The starting design is a 63-residue minibinder directed at an SgcJ/EcaC family oxidoreductase from an unclassified Brevundimonas.

Target sequence: MFACDPATVVDQQIAAWRARDAEAFAAFYAPDAVIADFPATVTSTGREEIQTRYARNFARSPADLQLSIKTRIVSGEYVIDEEVLTAGRGQIEAVVVYRVQECLITRADMLPSQMRPRAPEAGQ

Starting design: MDEFFSFLSEKSQKRLLELAKEIAKEFDDTKVYSKVSDYPETVLGNAFFQAVAEQEEDERKAQ

Folding the sequences together gives this model.
């Protein structure tokens, strides 16, 4: 009997993202999964397209690009992450809503992101 | 004031738009985007970090 923790599935796809491994990343998505900009603008459909697009994204990414999770909410099949991306002096803050069914991400919705200067260092 | 512009030059802001247009064509070359906010979030994110990296390189070479 399978037991799949949705948060663990999302963490595993983030690990593939950090490795810049587009095939491993896409393998966590269902064959017919959808990535969309909230509320309903589909930007990628299906595992094959997700792999192709993320391979291109990784090839363009700065070597110092990092992803951290500031806040996570887990509710049933859903994992909602407040993500912070940084590279150089730039920062992007975005919320992503993942739906996980049968150990695979079936849908990811990206809320509008905030692009800003990287947060200043404390106190100095 | 727009905090975004505190570290991106006018050149870099134009470069961000150029990058977004190039990247968007790889997603769907049949779509025309009328303004920056219409681009897919992943396209804008890639364009943003590339523009930041290019500006930082330009600043380093000018030192």
């Amino acid at each position: 009997m399978f037991a799949c923790d949705p948060a663990t599935v999302v963490d595993q796809q983030i690990a593939a993202w950090r490795a810049r491994d587009a095939e491993a990343f896409a393998a966590f998505y269902a064959p017919d999964a959808v990535i969309a900009d909230f509320p309903a603008t589909v930007t990628s459909t299906g595992r094959e397209e997700i792999q192709t697009r993320y391979a291109r994204n990784f090839a363009r990414s700065p070597a110092d690009l990092q992803l951290s999770i500031k806040t996570r909410i887990v509710s049933g099949e859903y994992v909602i992450d407040e993500e912070v991306l940084t590279a150089g002096r730039g920062q992007i803050e975005a919320v992503v809503v993942y739906r996980v069914q049968e150990c695979l991400i079936t849908r990811a919705d990206m809320l509008p992101s905030q692009m800003r200067p990287r947060a200043p260092e404390a106190g100095q | 004031m727009d905090e975004f512009f505190s570290f991106l030059s006018e050149k870099s802001q134009k470069r961000l738009l150029e990058l977004a247009k190039e990247i968007a064509k790889e997603f769907d070359d049949t779509k025309v985007y009328s303004k920056v906010s219409d681009y897919p979030e992943t396209v804008l994110g890639n364009a943003f970090f590339q523009a930041v990296a290019e500006q930082e390189e330009d600043e380093r070479k000018a030192q």

All structures are computed, and every gain, loss or preservation of binding is calculated rather than measured.

The binder's second helix supplies much of the interface. Its Leu44 and Phe48 lie against target Met115, its Phe49 sits among target residues including Pro62, Leu65, Leu85 and Ile92, and its Glu56 and Glu59 pair with target Arg89. The first helix faces a basic target helix bearing Arg53, Arg56 and Arg60, while the binder's N-terminal loop rests on the target strand from Met115 to Pro117.

Each variant makes one binder mutation in the parent, the best design so far, and is compared with it. Only improvements are carried forward.

## Variant 1: p.Phe4Gln

With p.Phe4Gln, predicted binding comes out stronger than for the parent. In the N-terminal loop, phenylalanine leans on target Met115, whereas glutamine hydrogen-bonds to that residue's backbone. An amide may suit this accessible stretch of strand better than a ring does. The variant becomes the parent.

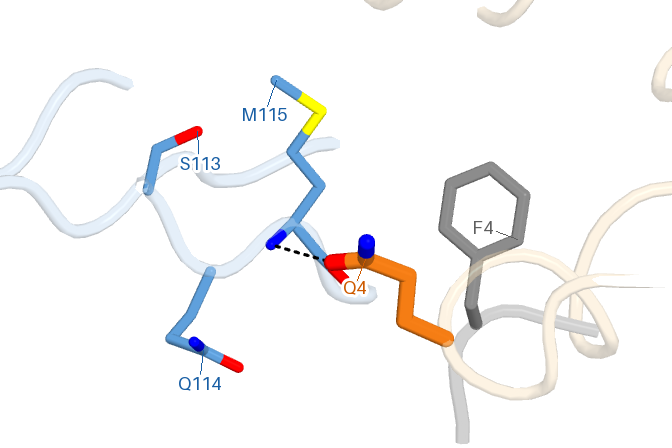
The p.Phe4Gln site, with the old binder superimposed on the new pose, shows the old side chain in gray, the new in orange, and target Ser113, Gln114 and Met115 in blue. Each close-up shows one of several predicted models, with close polar atoms joined by dashes; the text follows the consensus of the predictions, so the two can differ.

## Variant 2: p.Phe49Leu

For p.Phe49Leu, the computed verdict is a loss. Leucine at this second-helix position still reaches target Pro62, Leu65, Ala87 and Ile92, but gives up Leu85, Thr86, Gly90 and Gln91. Although hydrophobic, it is probably too small to fill the pocket.

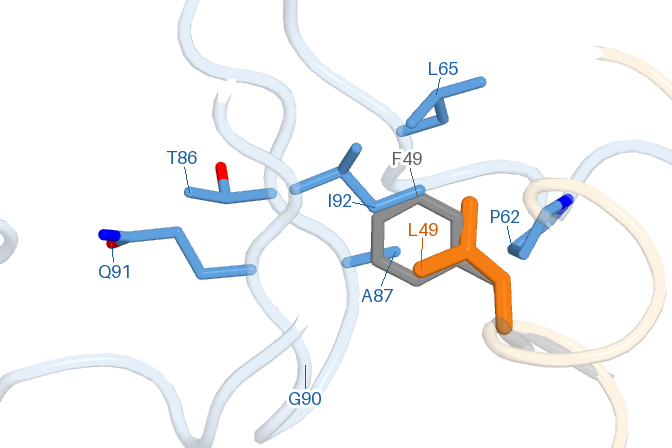
The p.Phe49Leu site is shown with target Pro62, Leu65, Ala87 and Ile92.

## Variant 3: p.Glu41Gln

With p.Glu41Gln, modelled binding holds steady. Early in the second helix, glutamine preserves glutamate's packing against target Asp37, Met110 and Pro112 and its hydrogen bonds to Asp37 and Ser113. Removing a negative charge beside Asp37 apparently offers little by itself, and the parent is retained.

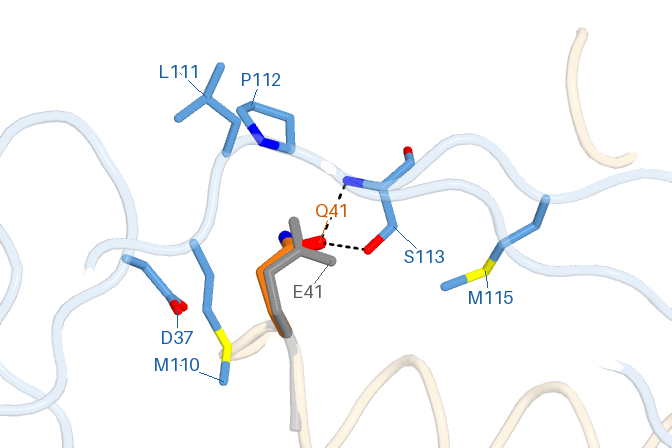
The p.Glu41Gln site is shown with target Asp37, Met110, Pro112 and Ser113.

## Variant 4: p.Glu41Ser

It would seem that p.Glu41Ser leaves predicted affinity higher. Serine gives up target Met110, Pro112 and Ser113, but keeps the backbone hydrogen bond to Asp37 and adds one through its hydroxyl. Binder Thr42 and Asn46 gain hydrogen bonds to target Arg53 and the Asn57 backbone, respectively, although binder Phe27 loses its bond to Arg53. A short polar side chain may let the helix settle more favorably. This variant becomes the parent.

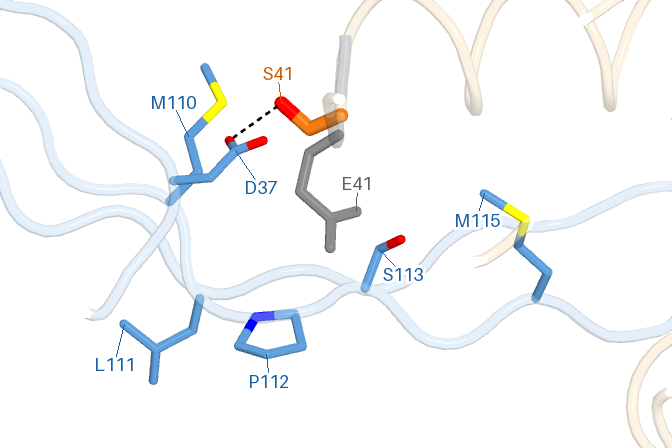
The p.Glu41Ser site is shown with target Asp37, Met110, Pro112 and Ser113.

## Variant 5: p.Leu44Ser

Consider p.Leu44Ser, which is predicted to hurt binding severely. In the parent, this second-helix leucine makes a nonpolar contact with target Met115. The variant cannot be placed reliably on the target, so its contacts are unknown, but losing hydrophobic cover for the methionine is a plausible cause.

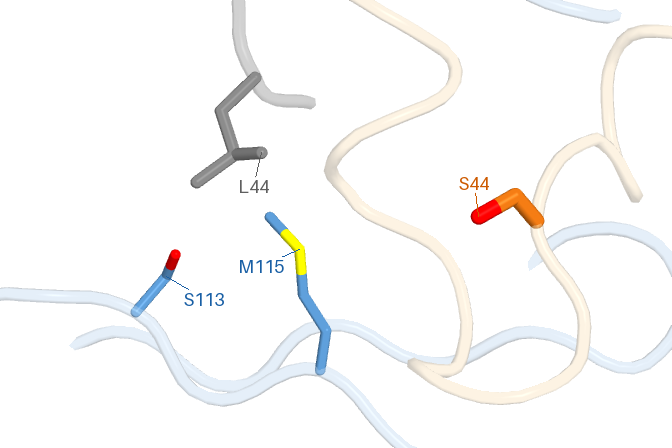
The p.Leu44Ser variant is superimposed on the parent's pose beside target Ser113 and Met115.

## Variant 6: p.Phe49Val

With p.Phe49Val, computed binding comes out far weaker than for the parent. Valine retains only target Pro62 and Ala87, losing the hydrophobic Leu65, Leu85 and Ile92 among others. Salt bridges from binder Glu22 and Asp28 also disappear. Taken with the leucine result, this suggests that the penalty grows as the side chain shrinks.

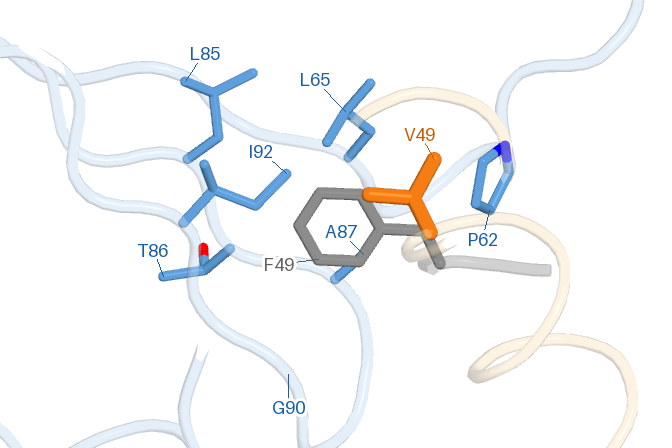
The p.Phe49Val site is shown with target Pro62, Leu65, Leu85, Ala87 and Ile92.

## Variant 7: p.Ser41Trp

For p.Ser41Trp, the predicted verdict is a large loss. Tryptophan reaches target Leu85, Ile92, Met110 and Ser113, but forfeits serine's hydrogen bonding to Asp37. Glutamate, glutamine and serine all keep a backbone bond there, so the bulky ring may displace an anchor that added packing cannot replace.

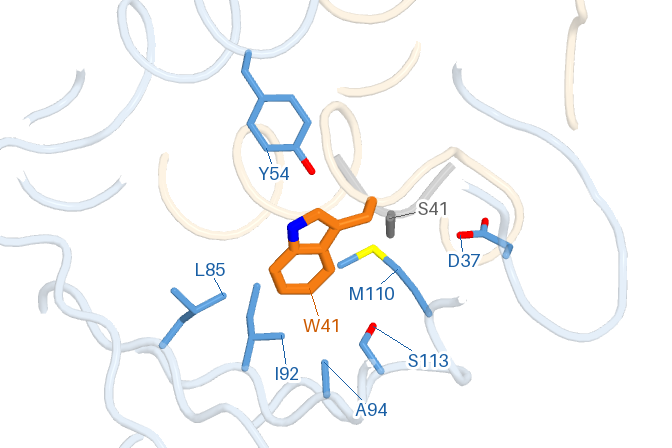
The p.Ser41Trp site is shown with target Asp37, Leu85, Ile92, Met110 and Ser113.

## Variant 8: p.Glu56Asp

With p.Glu56Asp, modelled binding weakens. Late in the second helix, aspartate still forms the salt bridge to target Arg89, but loses glutamate's packing against Gly88 and Arg89 and its hydrogen bond to the Arg89 backbone. Since charge is conserved, the reach of glutamate's extra methylene probably matters.

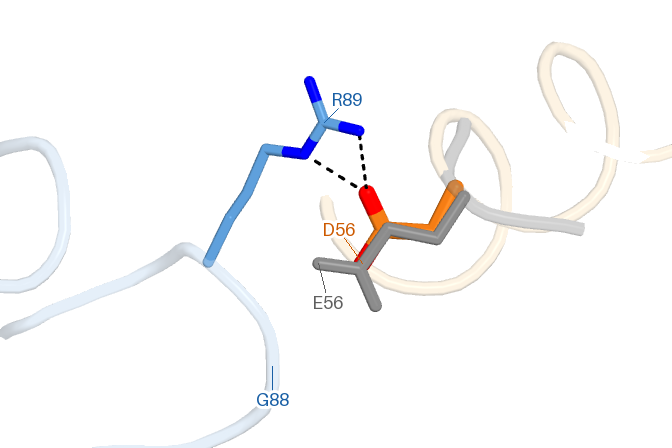
The p.Glu56Asp site is shown with target Gly88 and Arg89.

## Variant 9: p.Asp29Gln

The mutation p.Asp29Gln appears to leave computed affinity lower. In the loop between the helices, aspartate forms a salt bridge with target Arg53, which glutamine only grazes. Binder Thr42 and Asn46 also lose hydrogen bonds to target Arg53 and Asn57, while binder Phe27 regains one to Arg53. The cost may lie in this wider rearrangement rather than in the salt bridge alone.

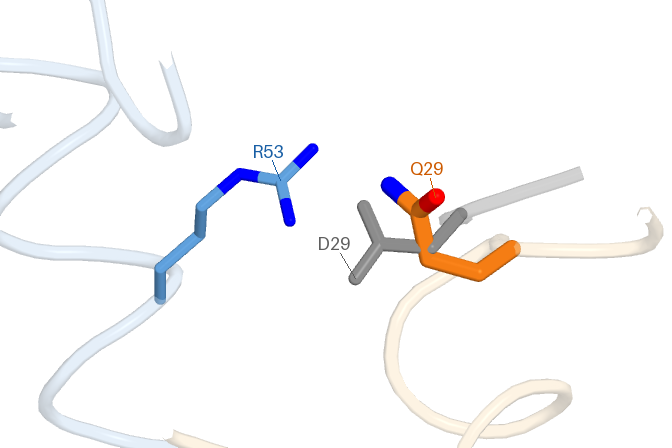
The p.Asp29Gln site is shown with target Arg53.

## Variant 10: p.Thr42Asp

Consider p.Thr42Asp, which is predicted to help binding. Near the start of the second helix, threonine hydrogen-bonds to target Arg53 and touches Tyr54. Aspartate instead forms a salt bridge with Arg53, and both packs against and hydrogen-bonds to target Asn57. A carboxylate likely complements this basic helix well enough to outweigh the contacts that binder Asn46 loses with Asn57. The variant becomes the parent.

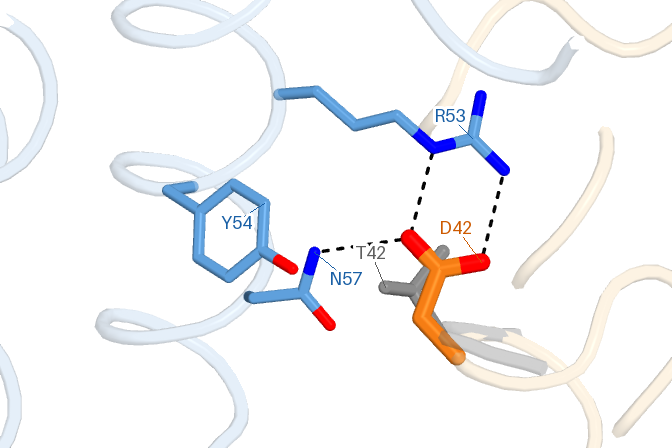
The p.Thr42Asp site is shown with target Arg53, Tyr54 and Asn57.

## Variant 11: p.Glu22Lys

With p.Glu22Lys, predicted binding comes out about equal to the parent's. This first-helix glutamate makes only marginal contact with target Arg60, and lysine puts a like charge nearby. The position is probably peripheral enough to tolerate the reversal, which is not carried forward.

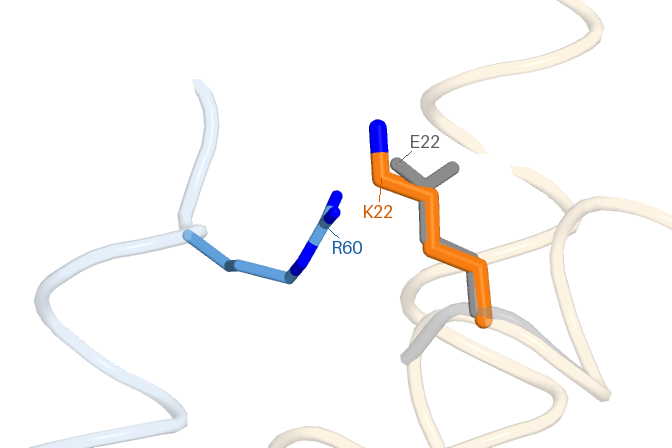
The p.Glu22Lys site is shown with target Arg60.

## Variant 12: p.Asp42Trp

For p.Asp42Trp, the computed verdict is a large loss. Tryptophan rests against target Arg53 but lacks aspartate's salt bridge to it and hydrogen bond to Asn57. Binder Asp28 and Asp29 lose their salt bridges too, suggesting that a bulky neutral ring disrupts the surrounding charged network.

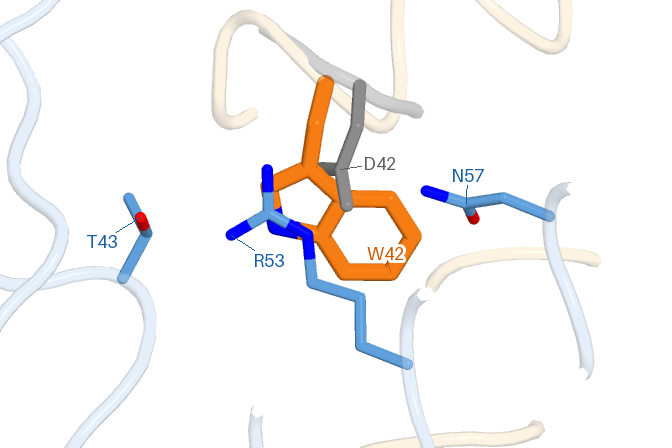
The p.Asp42Trp site is shown with target Thr43, Arg53 and Asn57.

## Variant 13: p.Asp29Tyr

With p.Asp29Tyr, modelled binding holds steady. Tyrosine gives up the salt bridge to target Arg53 and merely brushes Thr43 and Arg53, while binder Glu26 and Phe27 gain packing against target Arg60. The bridge thus seems dispensable. New packing may compensate, though the contacts do not clearly explain why tyrosine fares better than glutamine. The parent keeps Asp29.

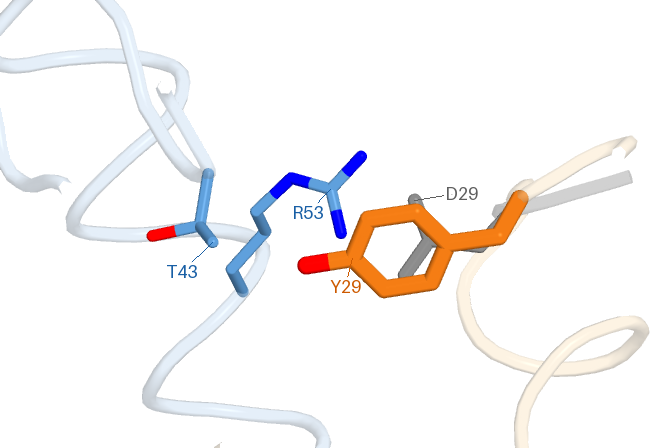
The p.Asp29Tyr site is shown with target Thr43 and Arg53.

## Variant 14: p.Phe7Leu

It would seem that p.Phe7Leu leaves predicted affinity lower. In the N-terminal loop, phenylalanine lies against target Arg116 and Pro117, whereas leucine keeps Pro117 and trades Arg116 for Arg89. Binder Phe48 and Val52 also lose some packing. A flat ring may cover the arginine and proline better than a branched chain can.

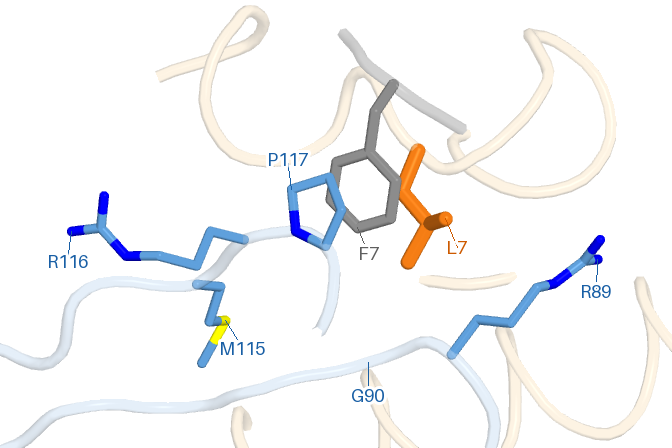
The p.Phe7Leu site is shown with target Arg89, Arg116 and Pro117.

## Variant 15: p.Phe48Glu

Consider p.Phe48Glu, which is expected to hurt binding greatly. From the second helix, phenylalanine spans target Gly90, Gln91, Ile92 and Met115, while glutamate retains only Met115. Binder Gln4 also loses its hydrogen bond to the target backbone. Placing a carboxylate on this largely nonpolar surface probably adds a desolvation cost to the lost packing.

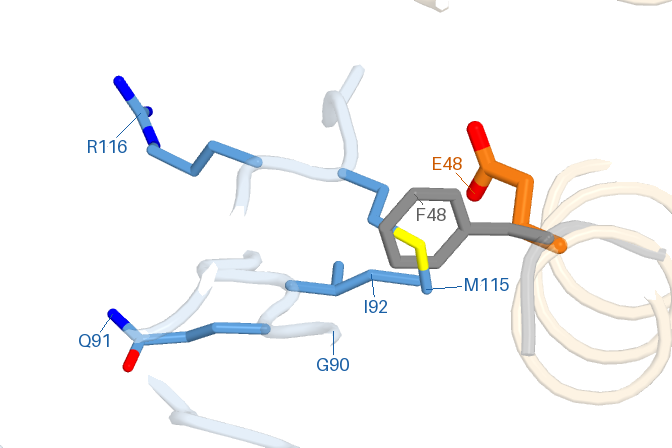
The p.Phe48Glu site is shown with target Gly90, Gln91, Ile92 and Met115.

## Variant 16: p.Gln4Leu

With p.Gln4Leu, computed binding comes out weaker than for the parent. The leucine side chain cannot hydrogen-bond to the backbone of target Met115 and scarcely contacts that residue. Both phenylalanine and leucine trail glutamine, which supports a role for the polar bond.

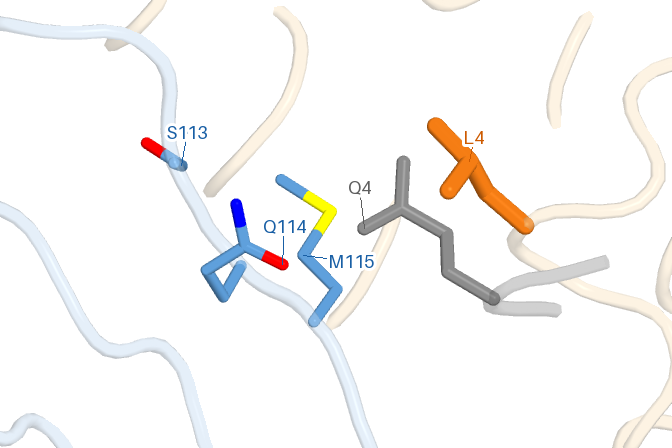
The p.Gln4Leu site is shown with target Ser113, Gln114 and Met115.

## Variant 17: p.Asp28Gly

For p.Asp28Gly, the predicted verdict is neutral. Glycine in the loop between the helices loses the salt bridge to target Arg56, and binder Asp42 loses its contacts with target Asn57. These interactions may contribute little net energy, as is common where water competes for polar groups. The parent is retained.

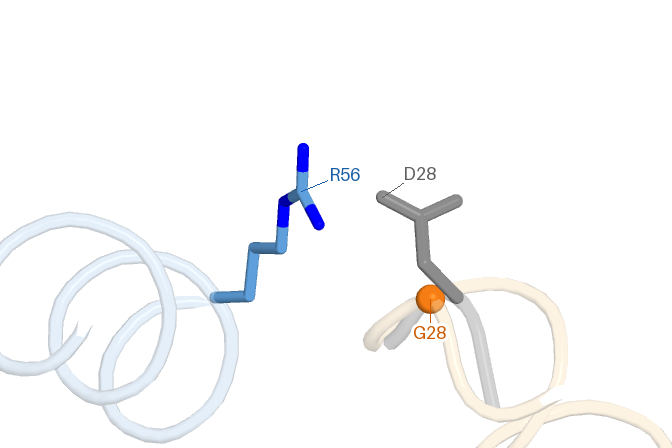
The p.Asp28Gly site is shown with target Arg56.

## Final design

The best design overall is variant 10, which combines p.Phe4Gln, p.Glu41Ser and p.Thr42Asp. It is predicted to bind far better than the starting design, and its interface is modelled with confidence.

Final sequence: MDEQFSFLSEKSQKRLLELAKEIAKEFDDTKVYSKVSDYPSDVLGNAFFQAVAEQEEDERKAQ

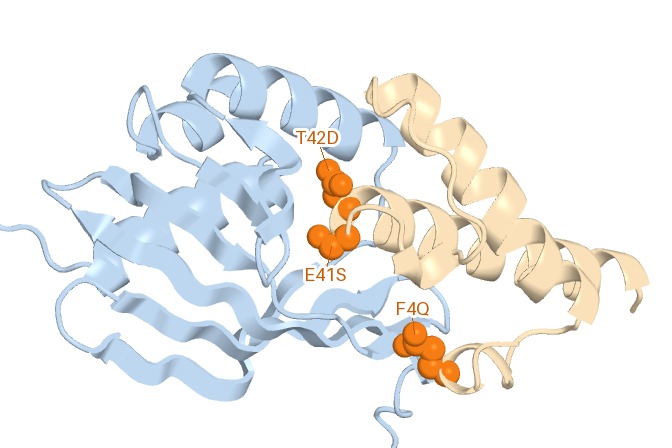
The whole final complex shows the target in pale blue and the binder in pale orange, with side chains that differ from the start as orange spheres.

## What the target wants from a binder

The predictions favor a hydrophobic center on the binder's second helix: Phe49 filling the pocket around target Leu65, Leu85 and Ile92, with binder Phe48 and Leu44 covering target Met115. In the N-terminal loop, they favor aromatic Phe7 against target Arg116 and Pro117.

Around this center, the preferred polar side chains match their partners in length and chemistry. Binder Gln4 reaches the backbone of target Met115, the small Ser41 bonds to target Asp37, the acidic Asp42 pairs with target Arg53, and the longer Glu56 engages both the side chain and backbone of target Arg89. Binder positions 22 and 28 tolerate the substitutions tested, while position 29 accepts tyrosine but does less well with glutamine.

The predictions argue against shrinking Phe7, Phe49 or Glu56, putting a nonpolar residue at position 4, introducing polar or charged residues at 44 or 48, and placing a bulky ring at 41 or 42.